The target is the divalent-cation tolerance protein CutA from Cyanobacteriota.

Target sequence: MPPQDLPVGLPTRLWVVLTTLPDVPTAQAIARTLVHAHLAACAQVLPPMTTIYVWENQLQEETEVLLLLKTTAGTYPALAQRLQELHPYTTPQILAIAAQDVHPPYAQWLQAWVGALPEPPR

Starting nanobody, numbered sequentially along the chain: QVQLVESGGGSVQAGGSLRLSCAASGTTLSTNHLGWFRQAPGKEREGVAALLPEIDITYYADSVKGRFTVSLDNAKNTVYLQMNSLKPEDTALYYCAAGVKPIGSSSLFSYAKYWGQGTQVTVSA

Folding the sequences together gives this model.
């Protein structure tokens, strides 16, 4: 039987978190809040897109905005909780993807920011 | 026990103004998603306005944009709906809500954790 590795050894691994929002101002406001709280090092707000899904047996087509958040595996639980609290949707898409590899200076920069103490409010 | 109490409803002629108030106890409104909803006779309840105080974002139904303004007074733990340029179509029972999760479509506005009892607004031609 092969030895079992513990997955817990990767708290600094870079994760990309995807979430969708109704418009650009909302995405920007959430992005600023999460970066200032040291829960993400970088946030990217993409242009409006079409989202298609079925709700209550009816096809829906909505204009939404994708928000990409860069954080670490160790910080993700706090990020996800705060994002759910701020998020306008009842059941938001909050989806995390672990980066296969990261340019080392970018990873170091990101890791230095996330998980630090938040700055006090002005 | 969370309680939301609306006031400020009444009758007004078209073109007039009213300000609705919703005072809260048992929760702090500034950390909640807040909303105003309305239900006209024979119609489904619909979202009118929402406020997300922590990120300073507001939403309005298309039918009320430019006429209604939602605001929060933290010191009084009270959310307001200023309704200007009122039309007969605005006649409804208006509800304050907290823990609201609006999605921007009126079909998705109906979810809220806490509700007030409602205050009647009647707009005559």
């Amino acid at each position: 039987m092969p030895p079992q590795d513990l997955p817990v050894g990767l708290p600094t691994r870079l994760w990309v978190v995807l979430t969708t929002l109704p418009d650009v101002p909302t995405a920007q406001a959430i992005a600023r809040t999460l970066v200032h709280a040291h829960l993400a090092a970088c946030a990217q707000v993409l242009p409006p897109m079409t989202t298609i899904y079925v709700w209550e047996n009816q096809l829906q087509e909505e204009t939404e905005v994708l928000l990409l958040l860069k954080t670490t595996a160790g910080t993700y639980p706090a990020l996800a909780q705060r994002l759910q609290e701020l998020h306008p949707y009842t059941t938001p898409q909050i989806l995390a993807i672990a980066a296969q590899d990261v340019h080392p200076p970018y990873a170091q920069w990101l890791q230095a920011w996330v998980g630090a103490l938040p700055e006090p409010p002005r | 026990q969370v309680q939301l109490v609306e006031s400020g409803g009444g009758s007004v002629q078209a073109g007039g103004s009213l300000r609705l108030s919703c005072a809260a106890s048992g929760t702090t409104l500034s950390t909640n998603h807040l909303g105003w909803f309305r239900q006209a006779p024979g119609k489904e309840r619909e979202g009118v306005a929402a406020l997300l105080p922590e990120i300073d974002i507001t939403y309005y139904a298309d039918s009320v944009k430019g006429r209604f303004t939602v605001s929060l007074d933290n010191a009084k733990n009270t959310v307001y709906l200023q309704m200007n340029s009122l039309k007969p179509e605005d006649t409804a029972l208006y509800y304050c809500a907290a823990g609201v999760k609006p999605i921007g479509s009126s079909s998705l506005f109906s979810y809220a954790k806490y509700w007030g009892q409602g205050t009647q607004v009647t707009v005559s031609a």

All structures and binding changes described here come from computation, and none has been measured in the lab.

When introduced into this binder, threonine in place of Ile57 in CDR2 is predicted to impair binding. Neither the starting design nor the mutant settles into a reliable position on the target, so contacts cannot explain the difference. The starting design stays.

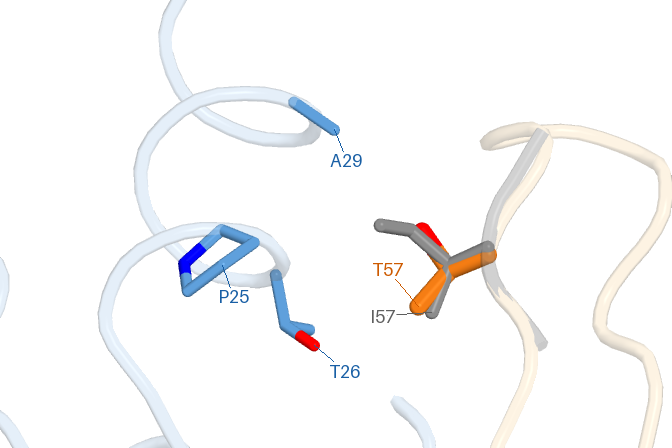
Threonine in place of Ile57 near the target's Pro25, Thr26 and Ala29, with the old side chain gray, the new one orange and target residues blue. The close-ups each come from a single predicted structure, whose polar contacts are dashed; the discussion ignores those that don't recur across predictions.

Tyrosine in place of Glu54, also in CDR2, compromises predicted affinity. It trades a negative charge for an aromatic ring, but with both poses uncertain, no structural reason can be given. This substitution is dropped too.

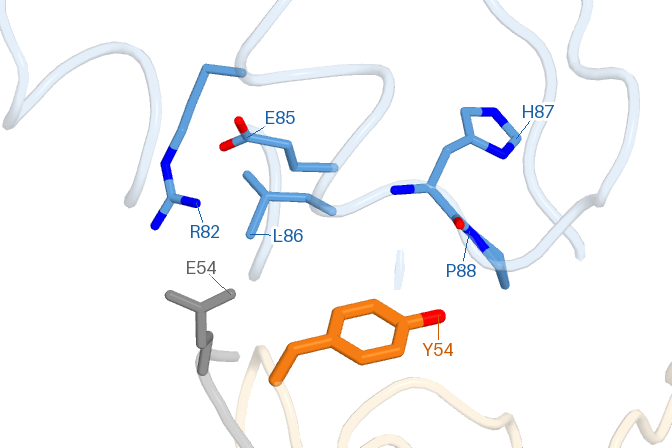
Tyrosine in place of Glu54, with the target's Arg82 and Glu85 through Pro88.

Now, when it comes to arginine in place of Gly104 in CDR3, predicted binding gets better. The nanobody takes up a well-defined pose, with Arg104 lying against the target's Tyr53. That contact may help, but so may simply replacing a flexible glycine with a residue that restrains the loop. This mutant becomes the best design so far.

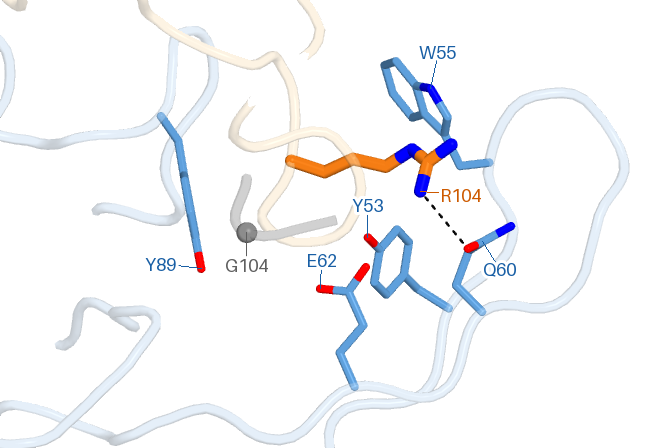
Arginine in place of Gly104, with the old binder laid onto the new pose and the target's Tyr53, Trp55, Gln60, Glu62 and Tyr89.

The outcome of threonine in place of Ile57, this time with Arg104 present, is a large loss of predicted binding. Ile57 rests on Pro25, Thr26 and Ala29 of a target helix, and the mutant has no dependable pose. Threonine keeps the branched shape but is smaller and more polar, so it probably covers this largely nonpolar patch poorly. Ile57 stays.

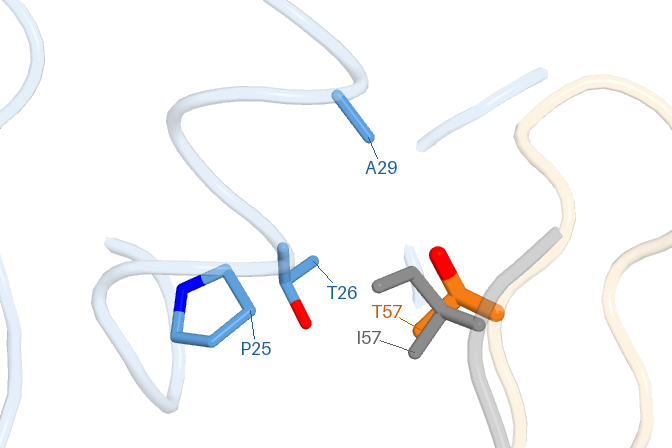
Threonine in place of Ile57 in the Arg104 design, with the target's Pro25, Thr26 and Ala29.

Aspartate in place of Glu54 disfavors binding in the prediction. Both residues form a salt bridge with the target's Arg82 and lean on its Leu86, so the contacts don't account for the drop. The shorter side chain may reach those partners with poorer geometry. Glutamate is kept.

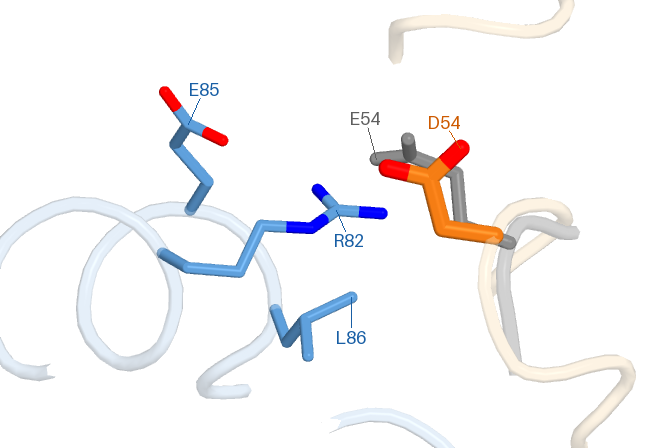
Aspartate in place of Glu54, with the target's Arg82, Glu85 and Leu86.

When introduced into CDR2, threonine in place of Ile55 is expected to impair binding severely. Ile55 sits against Ala29 and Ile30 of the target, and with threonine the pose becomes uncertain. Putting a hydroxyl on that greasy surface while removing some hydrocarbon is a likely cause. The substitution is discarded.

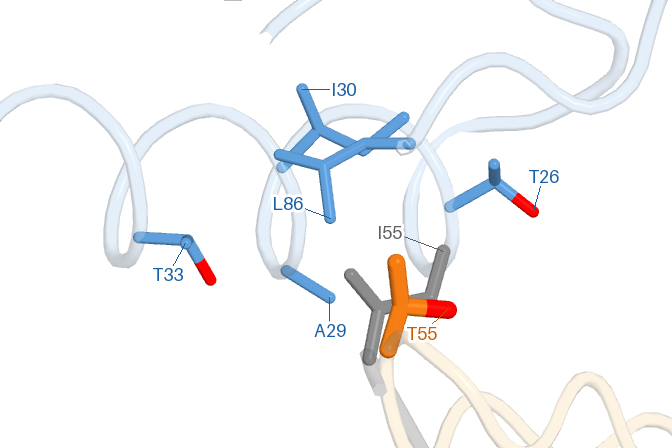
Threonine in place of Ile55, with the target's Thr26, Ala29, Ile30, Thr33 and Leu86.

Leucine in place of Ile57 sharply compromises predicted affinity. The fit against the target's Pro25, Thr26 and Ala29 gives way to an unreliable pose. Leucine is as large and about as hydrophobic as isoleucine but branches one carbon farther out, which suggests that shape matters here as well as greasiness. Isoleucine remains.

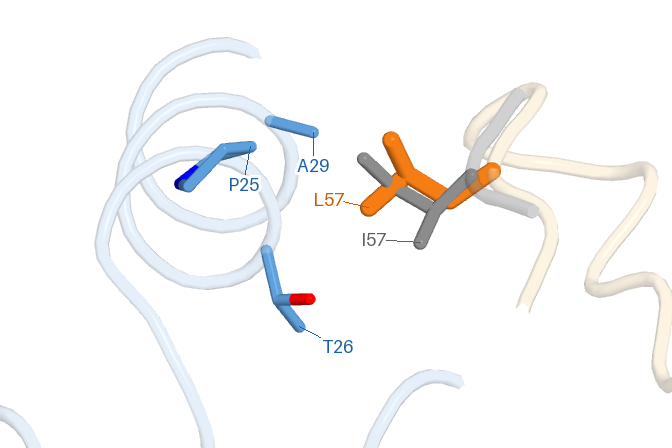
Leucine in place of Ile57, with the target's Pro25, Thr26 and Ala29.

With tryptophan in place of Ile57, modelled binding gets much worse, and again the binder cannot be placed with confidence. The broad ring may be too bulky for the spot on the target helix. A smaller, an equal-sized and a larger residue have all fallen short, so the site seems to suit isoleucine's particular shape, and it is retained.

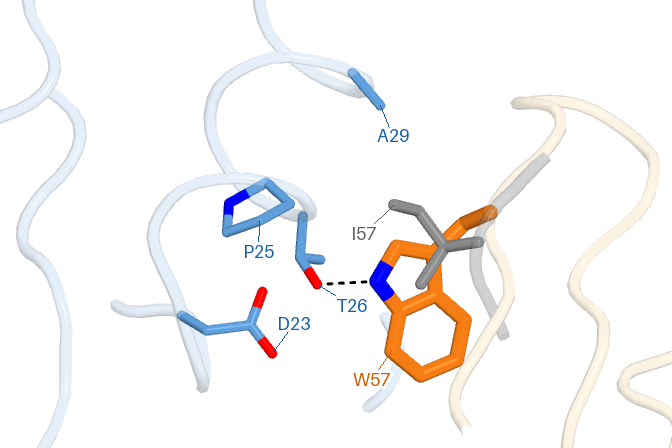
Tryptophan in place of Ile57, with the target's Asp23, Pro25, Thr26 and Ala29.

The outcome of glycine in place of Lys101 in CDR3 is a predicted gain in binding. Lys101 hydrogen bonds to the backbone of the target's Gln84 and His87, lies against Tyr89 and Thr90, and bonds to Thr90 through its own backbone. Glycine only grazes Pro88 and Thr90.

Nearby, the binder's Pro102 loses a backbone hydrogen bond with the target's Thr90, while Ile103 gains one with Pro88. Lost contacts hardly explain a gain, but glycine may let the loop settle with less strain. This mutant is now the best design so far.

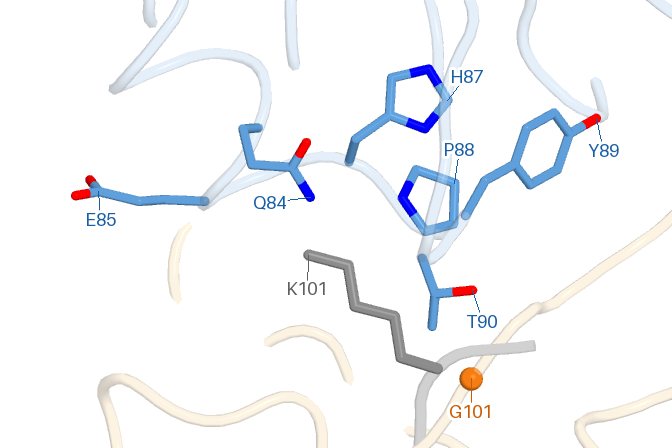
Glycine in place of Lys101, with the target's Gln84, Glu85 and His87 through Thr90.

Glycine in place of Tyr59 in CDR2 strongly disfavors predicted binding. The tyrosine covers the target's Pro22 and hydrogen bonds to Thr26, and without it no clear pose emerges. Glycine removes both ring and hydroxyl and may also loosen the backbone, so their contributions can't be separated. Tyr59 stays.

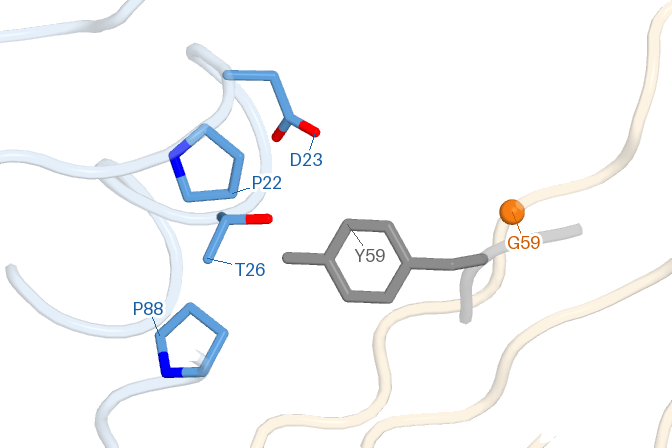
Glycine in place of Tyr59, with the target's Pro22, Asp23, Thr26 and Pro88.

When introduced into this binder, tryptophan in place of Leu52 in CDR2 greatly impairs computed binding. Leu52 nestles against the target's Pro88, whereas the mutant has no trustworthy pose. There may be too little room for so large a ring, and the change is not carried forward.

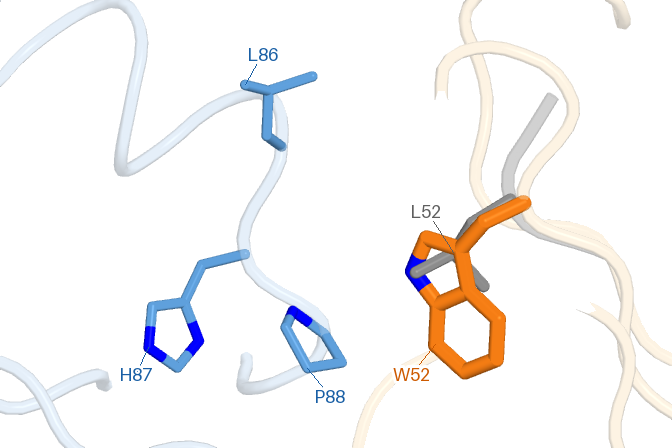
Tryptophan in place of Leu52, with the target's Leu86, His87 and Pro88.

Asparagine in place of Leu52 heavily compromises predicted affinity, and the pose is again unresolved. Asparagine is roughly leucine's shape, but its polar amide is a poor partner for the ring of the target's Pro88. Together with the tryptophan result, this points to a need for a medium-sized nonpolar side chain. Leucine is kept.

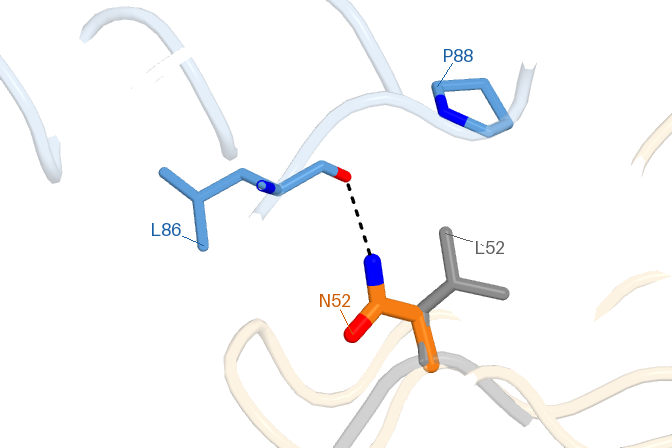
Asparagine in place of Leu52, with the target's Leu86 and Pro88.

As for methionine in place of Pro102 in CDR3, predicted binding gets much better. Both residues contact the target's Tyr89, but Met102 also makes backbone-to-backbone hydrogen bonds with Pro88 and Thr90. Proline has no backbone NH to donate, so the benefit may owe as much to the main chain as to methionine's side chain.

The rest of the loop adjusts as well. Ile103 gives up its backbone bond to Pro88 and settles on the target's Trp55, while the binder's Arg104 and Tyr111 pick up packing against Tyr53 and Thr90, respectively. This mutant takes over as the best design so far.

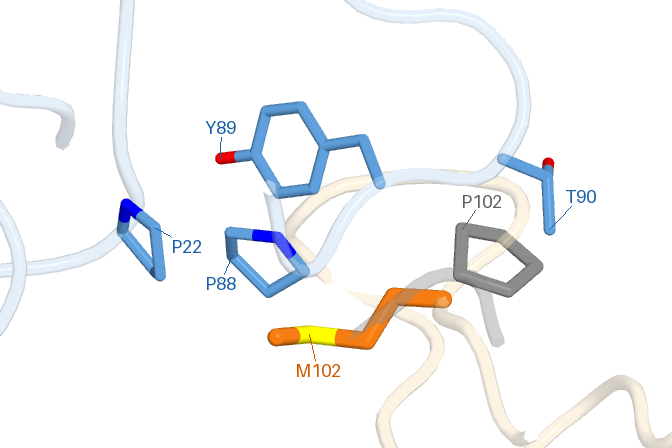
Methionine in place of Pro102, with the target's Pro22, Pro88, Tyr89 and Thr90.

The outcome of alanine in place of Tyr111 in CDR3 is no real change in predicted binding. Tyrosine rests on the target's Thr90, which alanine scarcely reaches, so that contact appears to contribute little. With nothing gained, Tyr111 stays.

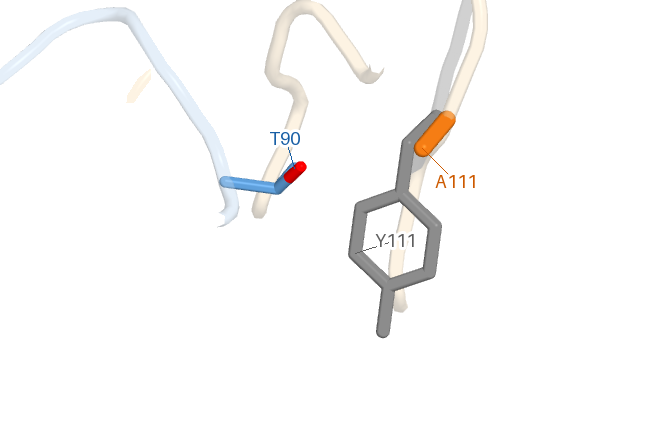
Alanine in place of Tyr111, with the target's Thr90.

Serine in place of Arg104 has an essentially neutral influence on predicted binding. Arginine packs against and hydrogen bonds to the target's Tyr53. Serine bonds to the target's Glu62 instead, and the binder's Met102 gains a contact with Pro22. The new contacts may offset the old, or this position may mainly need something less flexible than glycine. Arg104 is retained.

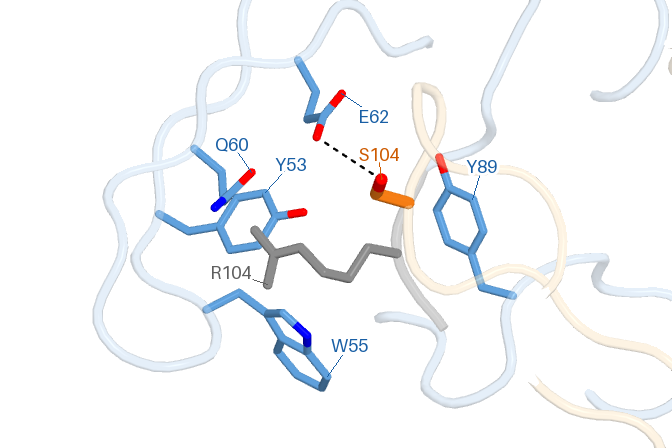
Serine in place of Arg104, with the target's Tyr53, Trp55, Gln60, Glu62 and Tyr89.

The best design overall carries glycine in place of Lys101, methionine in place of Pro102 and arginine in place of Gly104. It has a confidently modelled interface and is predicted to bind far better than the starting nanobody.

Final sequence: QVQLVESGGGSVQAGGSLRLSCAASGTTLSTNHLGWFRQAPGKEREGVAALLPEIDITYYADSVKGRFTVSLDNAKNTVYLQMNSLKPEDTALYYCAAGVGMIRSSSLFSYAKYWGQGTQVTVSA

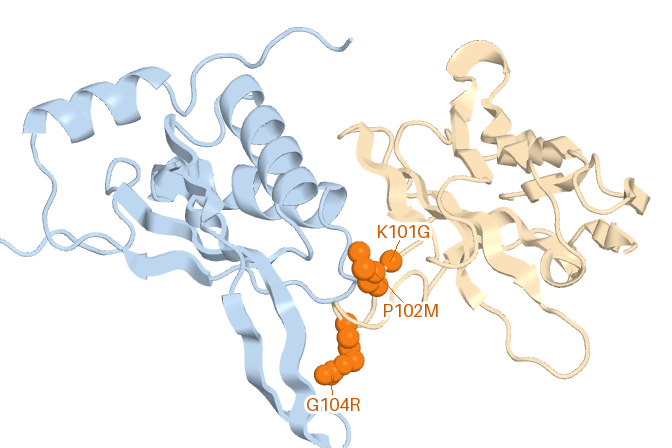
The final complex, with the target pale blue, the binder pale orange and side chains that differ from the start as orange spheres.

On this target, the predictions favor closely fitting nonpolar side chains in CDR2: leucine at 52 against the target's Pro88, isoleucine at 55 against Ala29, Ile30 and Leu86, and isoleucine at 57 against Pro25, Thr26 and Ala29. They also favor tyrosine at 59 for the target's Pro22 and Thr26, and glutamate over aspartate at 54 for the salt bridge to Arg82. The things to avoid are polar residues at 52, 55 and 57, extra bulk at 52 and 57, different branching at 57, and removing the side chain at 59.

In CDR3, they favor a backbone that can pair with the target's Pro88 to Thr90 stretch, with glycine rather than lysine at 101 and methionine rather than proline at 102. Position 104 accepts arginine or serine, though glycine is best avoided, and 111 does about as well with alanine as with tyrosine. The binder's His33 (on the target's Glu85 to His87), Ile103 (on Trp55), and Ser105 and Ser106 (hydrogen bonded to Glu62) also line the modelled interface, but they were never varied, so their requirements remain open.